Designing a nanobody against a beta-ketoacyl synthase-like protein

The target is a beta-ketoacyl synthase-like protein from Bacteroidota.

Target sequence: MAAERYITRSCGINSGEVCVNLEVLFSNRGHLLPDFLLSVYQHFALSYPKFYKMDNLSKLGWLASELLLKNAGMNEKYDPARIAVVLANANSSLDNDLKYVKTISEGASPSVFVYTLPNIVIGELCIRNNFKGEHAFFIQDEFDADFIFKQVNYLLDQQLASACICGWVDVLGDNYKAALFLVEDKQADNMVTFSPNNMTKIFNLVK

Starting nanobody: DVQLQASGGGSVQAGGSLRLSCVASQNISRFKLLGWYRQVPGSQRERVALIMDGEILYAGSVEGRFTISRDNAKNSIYLQMNNLKPEDSAVYYCRAKGTNDYWGQGTQVTVSS

A model of the two together, with the target as the first chain:
Amino acid sequence: MAAERYITRSCGINSGEVCVNLEVLFSNRGHLLPDFLLSVYQHFALSYPKFYKMDNLSKLGWLASELLLKNAGMNEKYDPARIAVVLANANSSLDNDLKYVKTISEGASPSVFVYTLPNIVIGELCIRNNFKGEHAFFIQDEFDADFIFKQVNYLLDQQLASACICGWVDVLGDNYKAALFLVEDKQADNMVTFSPNNMTKIFNLVK
Amino acid sequence: DVQLQASGGGSVQAGGSLRLSCVASQNISRFKLLGWYRQVPGSQRERVALIMDGEILYAGSVEGRFTISRDNAKNSIYLQMNNLKPEDSAVYYCRAKGTNDYWGQGTQVTVSS
Repeated sequence: MAAERYITRSCGINSGEVCVNLEVLFSNRGHLLPDFLLSVYQHFALSYPKFYKMDNLSKLGWLASELLLKNAGMNEKYDPARIAVVLANANSSLDNDLKYVKTISEGASPSVFVYTLPNIVIGELCIRNNFKGEHAFFIQDEFDADFIFKQVNYLLDQQLASACICGWVDVLGDNYKAALFLVEDKQADNMVTFSPNNMTKIFNLVK
Repeated sequence: DVQLQASGGGSVQAGGSLRLSCVASQNISRFKLLGWYRQVPGSQRERVALIMDGEILYAGSVEGRFTISRDNAKNSIYLQMNNLKPEDSAVYYCRAKGTNDYWGQGTQVTVSS
């Protein structure tokens, strides 16, 4: 008998808007991605010096996860080894790979090279939050809610995780989108039932 | 400058039905978010149902029992509530949000066992 699960939190960042739990909390249009990401960081009064050294994909994922998990008390509620992270995108680390290629003519930069792996965004999230559970980063042509749903339910059904952060984080140039979900099996102040249909609906609201 | 008038609340036995209405003073097609929320005294206002950019979302506790709808010609938002339970008792508020955020005055729903 499969346990009913819930999307208890969501965060979307796209087109100059930040949407947390289906509420637009910040809008700052008309900026290139680096300036927009910095404006989000400053607006929410975040304080994490390593943020400034991240590539844009990691900055986007980190911001979305920070806002998703604000006041969630995850490490008080769950064993850190049982908090999983499952992310996907279409462009992998290509945005940073193109930046790295440009630095080759001027001498390759070790700091840019570190971010030529898309799973580094998961690493930044896990370091920040002390998450030590299962994690994976998938490359897909587009957001596939059925696929993510199956991955997350596998981890929860097998008791490899007690909670999961999942979703989409993608950057290429000034095209970007993050849509993150927190999935839990406890019904409290939940947002919606965890399903491919509800995940797709929320994903589409992050335009 | 936008007024939302909620109505249709009342008392009903468990298993019964009610239909809530919310009439807006302006064209509701301009709002990205239309919704119904509810609040029990001493608790936070909780989301019940939304229409947001063409998507419809329901709280898990009401999914399959409640239906949100709109009538742009009447500038109205509706919540059809079927198979009501005592835990559905609350003040229900409609909401319309675009650039600005507007709320109705609320309508009481009381479900007795």

All structures and effects on binding described here are computed by a structure prediction model, and none is a laboratory measurement.

Round 1. What does E55D+Y58Q do to the starting design, our first incumbent? Prediction: This pair of CDR2 replacements is computed to be strongly unfavorable. In the incumbent, binder E55 rests against K201 and L205 on a target helix, while binder Y58 only grazes target M191 and V192. Aspartate keeps the negative charge but shortens the reach, and glutamine gives up an aromatic ring. The variant cannot be placed reliably on the target, and either replacement could be responsible.

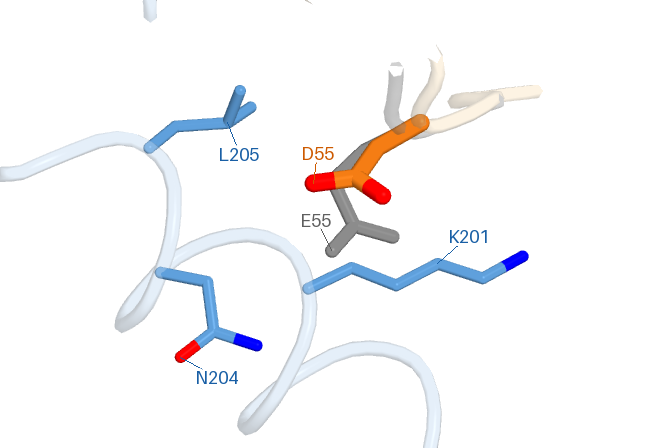
E55D overlaid on the incumbent's pose near target K201, N204 and L205, with the old side chain in gray, the new one in orange and target residues in blue. Only one of the repeated predictions is pictured each time, with dashes for its possible hydrogen bonds; a bond that most other predictions lack is treated as absent in the text.

Round 2. How does the nanobody respond to D53W in CDR2? Prediction: The effect is computed to be strongly unfavorable. Binder D53 sits at the edge of the interface, just brushing target L205 and K207. With tryptophan there, no dependable arrangement of the complex emerges. The loop may miss the small, charged aspartate or struggle to fit the large ring, but there are no new contacts to settle the matter.

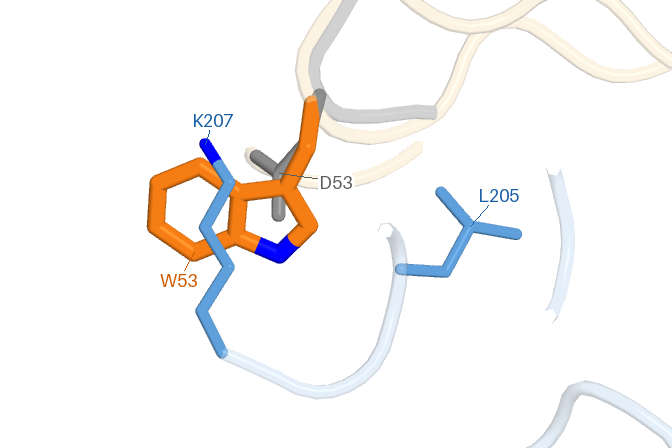
D53W beside target L205 and K207.

Round 3. What happens with E55Y+L57Q, also in CDR2? Prediction: Together they are computed to be highly unfavorable. Binder E55 lies along target K201 and L205, and binder L57 nestles among target L22, K201 and I202. The variant has no well-defined position on the target. Putting a polar amide into leucine's largely nonpolar surroundings is a plausible cause, although the tyrosine arrives at the same time and may contribute.

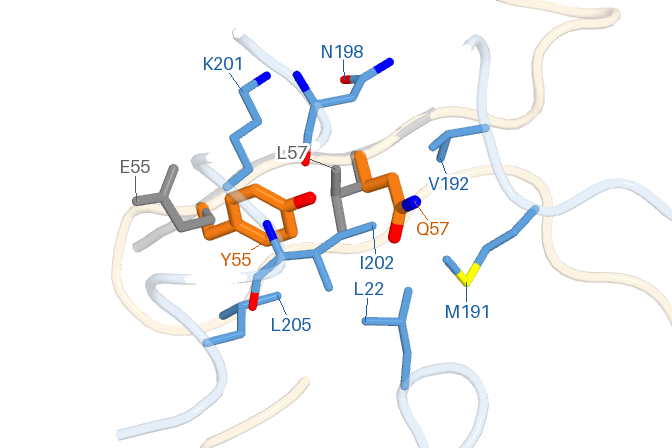
E55Y+L57Q superimposed on the incumbent's pose, with target residues including L22, K201, I202 and L205.

Round 4. Where does M52E+D53W leave the design? Prediction: This CDR2 combination is computed to be unfavorable, so the incumbent stays. Binder M52 leans on target L205, and E52 does the same. W53 also presses against that leucine, which D53 only skimmed. The setback is smaller than with D53W alone, suggesting that the cost of tryptophan depends on its neighbor. The contacts do not explain why glutamate softens the loss.

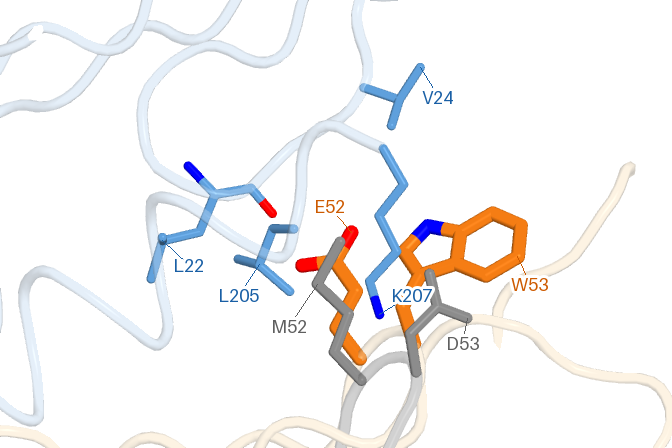
M52E+D53W with target L22, V24, L205 and K207.

Round 5. What is the effect of L57R alone? Prediction: It is computed to be strongly unfavorable. Binder L57 fits against target L22, K201 and I202, whereas the arginine variant finds no convincing way to dock. Arginine is longer than leucine and ends in a charged group that is costly to take out of water. It probably suits neither the nonpolar side chains here nor the positive charge of target K201.

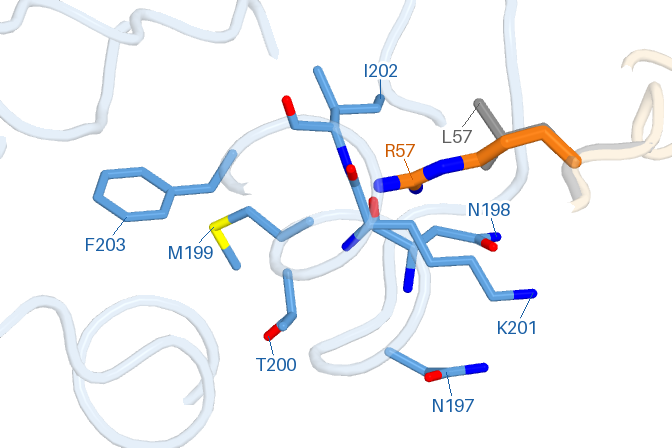
L57R overlaid on the incumbent's pose, alongside the target stretch from N197 to F203.

Round 6. How does L33M+E55H fare? Prediction: The pair is computed to be unfavorable. In CDR1, binder L33 has a glancing contact with target L22, and M33 has an equally faint one with target E23. In CDR2, histidine keeps the contact that E55 made with target L205 but trades K201 for N204. Losing an acidic side chain near that lysine may matter, though this round cannot separate the two replacements.

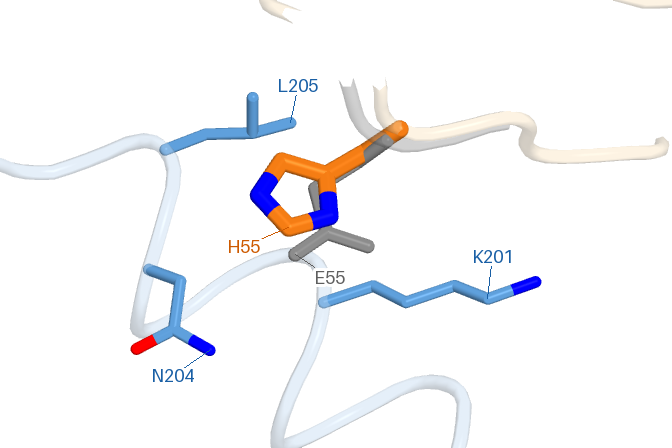
E55H next to target K201, N204 and L205.

Round 7. What follows from R95W in CDR3? Prediction: This replacement is computed to be very unfavorable. Binder R95 forms a salt bridge with E23 on a target strand. Tryptophan has no positive charge to offer that glutamate, and the variant's placement becomes uncertain. Loss of the charge pair is the simplest reading, with the bulk of a rigid ring as a possible added burden.

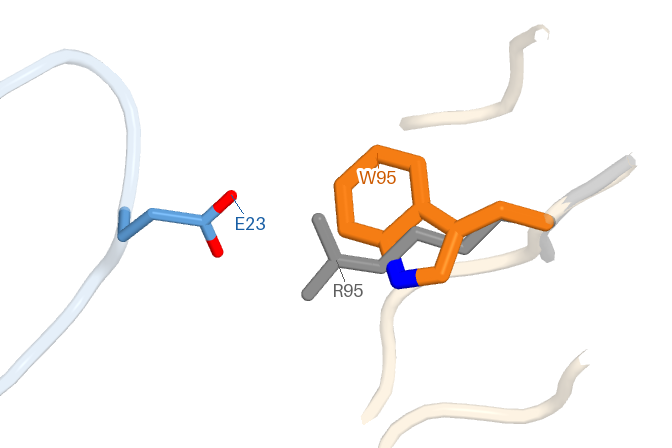
R95W superimposed on the incumbent's pose, with target E23.

Round 8. What does L57G do? Prediction: Glycine at this CDR2 position is computed to be strongly unfavorable. It removes the side chain that meets target L22, K201 and I202, and the model no longer settles on a trustworthy complex. Glycine also makes the backbone more flexible. Taken with L57R, the result suggests that this spot needs to be filled, and with something nonpolar.

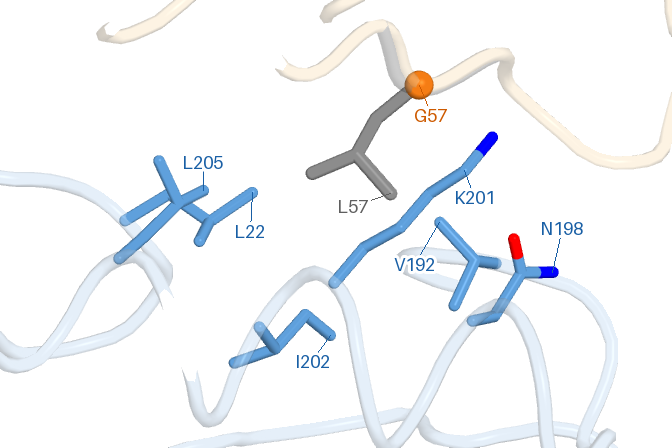
L57G overlaid on the incumbent's pose among target L22, V192, N198, K201, I202 and L205.

Round 9. How does M52L compare with the incumbent? Prediction: It is computed to be favorable, and the variant becomes the new incumbent. Binder L52 sits against target L205, just as methionine did, while framework residue R47 picks up a contact with target N190. Leucine is similarly hydrophobic but branched and less flexible, so it may fit the helix surface with less loss of freedom. The rounds that follow build on M52L.

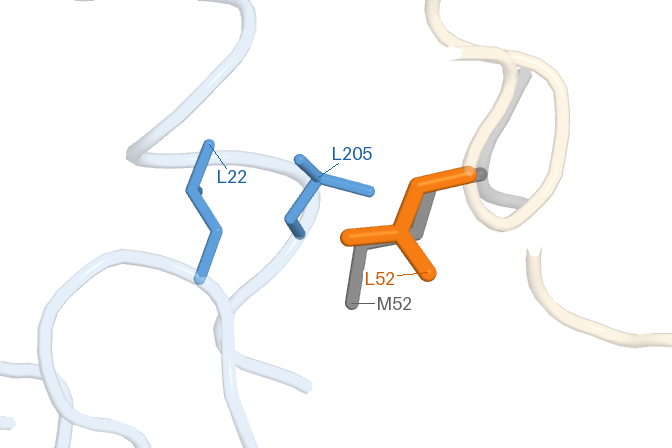
M52L with target L22 and L205.

Round 10. What comes of adding D53L+E55D? Prediction: These CDR2 replacements are computed to be highly unfavorable. In the starting design, binder D53 lightly touched target L205 and K207, and E55 lay against K201 and L205. The variant's position is too uncertain to give new contacts. E55D has now appeared in two large setbacks, always with a partner, so its own effect is unknown. Removing the aspartate at position 53 could equally be the problem.

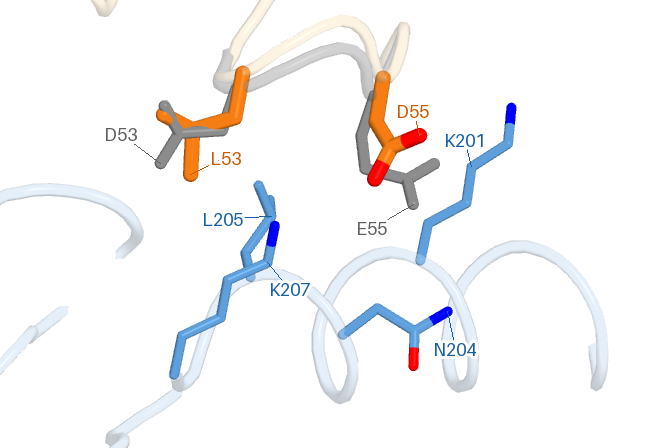
D53L+E55D superimposed on the incumbent's pose near target K201, N204, L205 and K207.

Round 11. What happens with I56L, a swap between isomers in CDR2? Prediction: The change is computed to be strongly unfavorable. Binder I56 hydrogen bonds to target K201 through its backbone, and L56 keeps that bond. Elsewhere, binder L52 gains a contact with target L22, while K97 in CDR3 loses a salt bridge to target E23. Isoleucine branches closer to the backbone than leucine does and may help hold the local shape, but the contact at position 56 does not itself explain so large a drop.

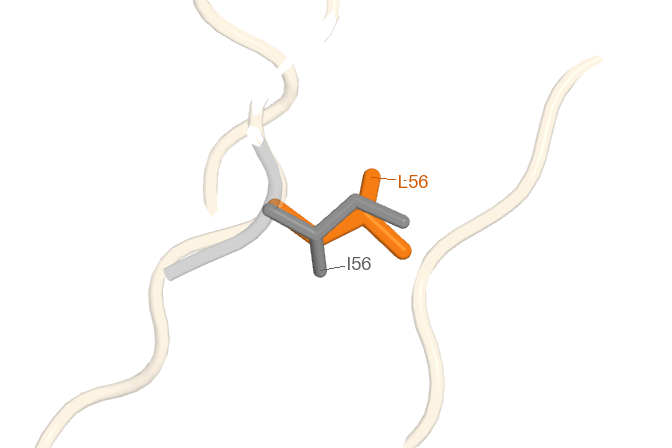
I56L, with no target residue near enough to be drawn.

Round 12. How does N100S in CDR3 affect the design? Prediction: It is computed to be roughly neutral and is not carried forward. Neither asparagine nor serine at this binder position makes a lasting contact with the target. Exchanging one small polar side chain for another away from the contact surface would be expected to matter little.

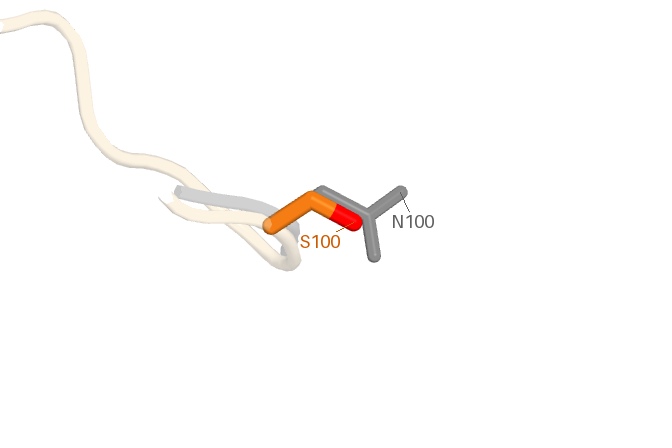
N100S, with no target residue within drawing range.

Round 13. What does L33Y+L57I do? Prediction: The combination is computed to be favorable and joins M52L in the incumbent. In CDR1, binder L33 had no stable target contact, whereas Y33 lies against target E23 and hydrogen bonds to it. In CDR2, L57 touched target L22, V192, K201 and I202, and I57 keeps L22 and V192. Binder R47 also loses its contact with target N190. The tyrosine's new bond may supply the gain while isoleucine preserves the nonpolar character at position 57, but neither replacement is tested alone.

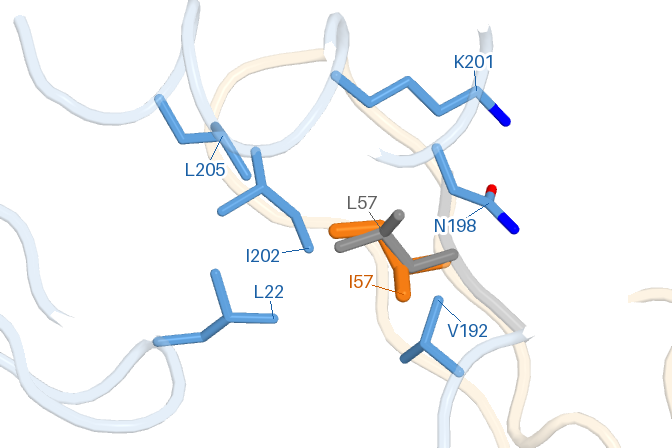
L57I among target L22, V192, N198, K201, I202 and L205.

Round 14. What is the result of K32R in CDR1? Prediction: Arginine is computed to be favorable here, and the incumbent takes it on. Binder K32 had no consistent partner, but R32 forms a salt bridge with E17 on a target strand. The charge is unchanged, so arginine's longer reach and broad hydrogen-bonding tip probably make the difference. Other contacts shift too: binder E55 meets target N204, binder I57 reaches target L205, and framework E63 hydrogen bonds to target N198. Binder Y33 loses its hydrogen bond to target E23, which suggests that bond is dispensable.

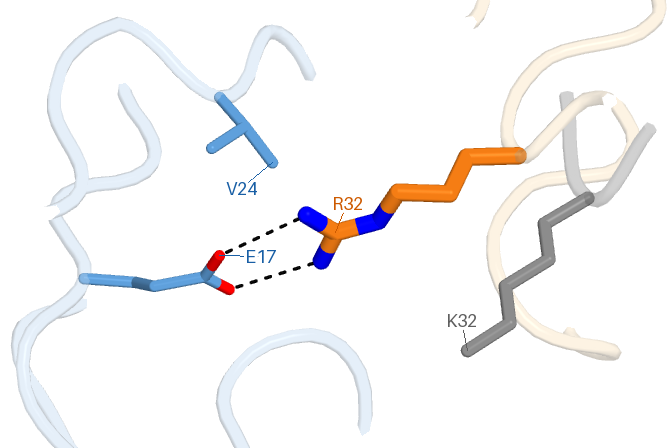
K32R with target E17 and V24.

Round 15. How does the design respond to A59K in CDR2? Prediction: This replacement is computed to be unfavorable, leaving the incumbent in place. Binder A59 sits snugly against target N190, while K59 only brushes target A188, N190 and M191. Binder I57 also loses its contact with target L205. A long, charged side chain may not fit where the methyl group did, and could nudge CDR2 out of position.

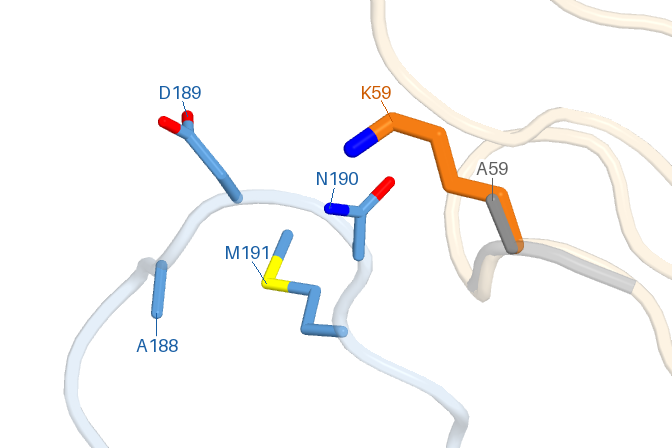
A59K beside target A188, D189, N190 and M191.

The best design overall carries K32R+L33Y+M52L+L57I. Relative to the start it is computed to be strongly favorable, and its interface is predicted with confidence.

Final nanobody: DVQLQASGGGSVQAGGSLRLSCVASQNISRFRYLGWYRQVPGSQRERVALILDGEIIYAGSVEGRFTISRDNAKNSIYLQMNNLKPEDSAVYYCRAKGTNDYWGQGTQVTVSS

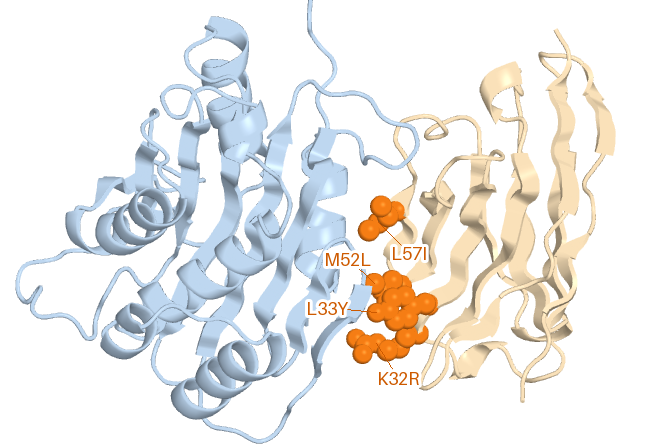
The whole final complex, with the target in pale blue, the binder in pale orange and the side chains that differ from the start as orange spheres.

What does this target want from a binder? The predictions favor a nonpolar center built from medium-sized aliphatic side chains in CDR2. Binder L50 meets target L22, binder L52 meets target L205, and in the final model binder I57 spans target L22, V192, K201, I202 and L205. Beside them, binder E55 lies along the target helix and I56 bonds to target K201 through its backbone. Small residues suit the close approach to the target loop, where binder A59 touches N190 and binder G60 makes a backbone hydrogen bond with M191.

Around that center, the predictions favor positive side chains facing the target's acidic strand residues: binder R32 pairs with E17, and binder R95 and K97 pair with E23. The framework adds hydrogen bonds, from R47 to the backbone of target N21 and from E63 to target T193 and N198.

On the binder, the modelled results argue against arginine or glycine at position 57, tryptophan at 53 or 95, lysine at 59 and even leucine at 56. Keeping D53 and E55 is the cautious choice, since every variant that alters either is computed to be unfavorable, although E55 is only ever replaced together with another residue.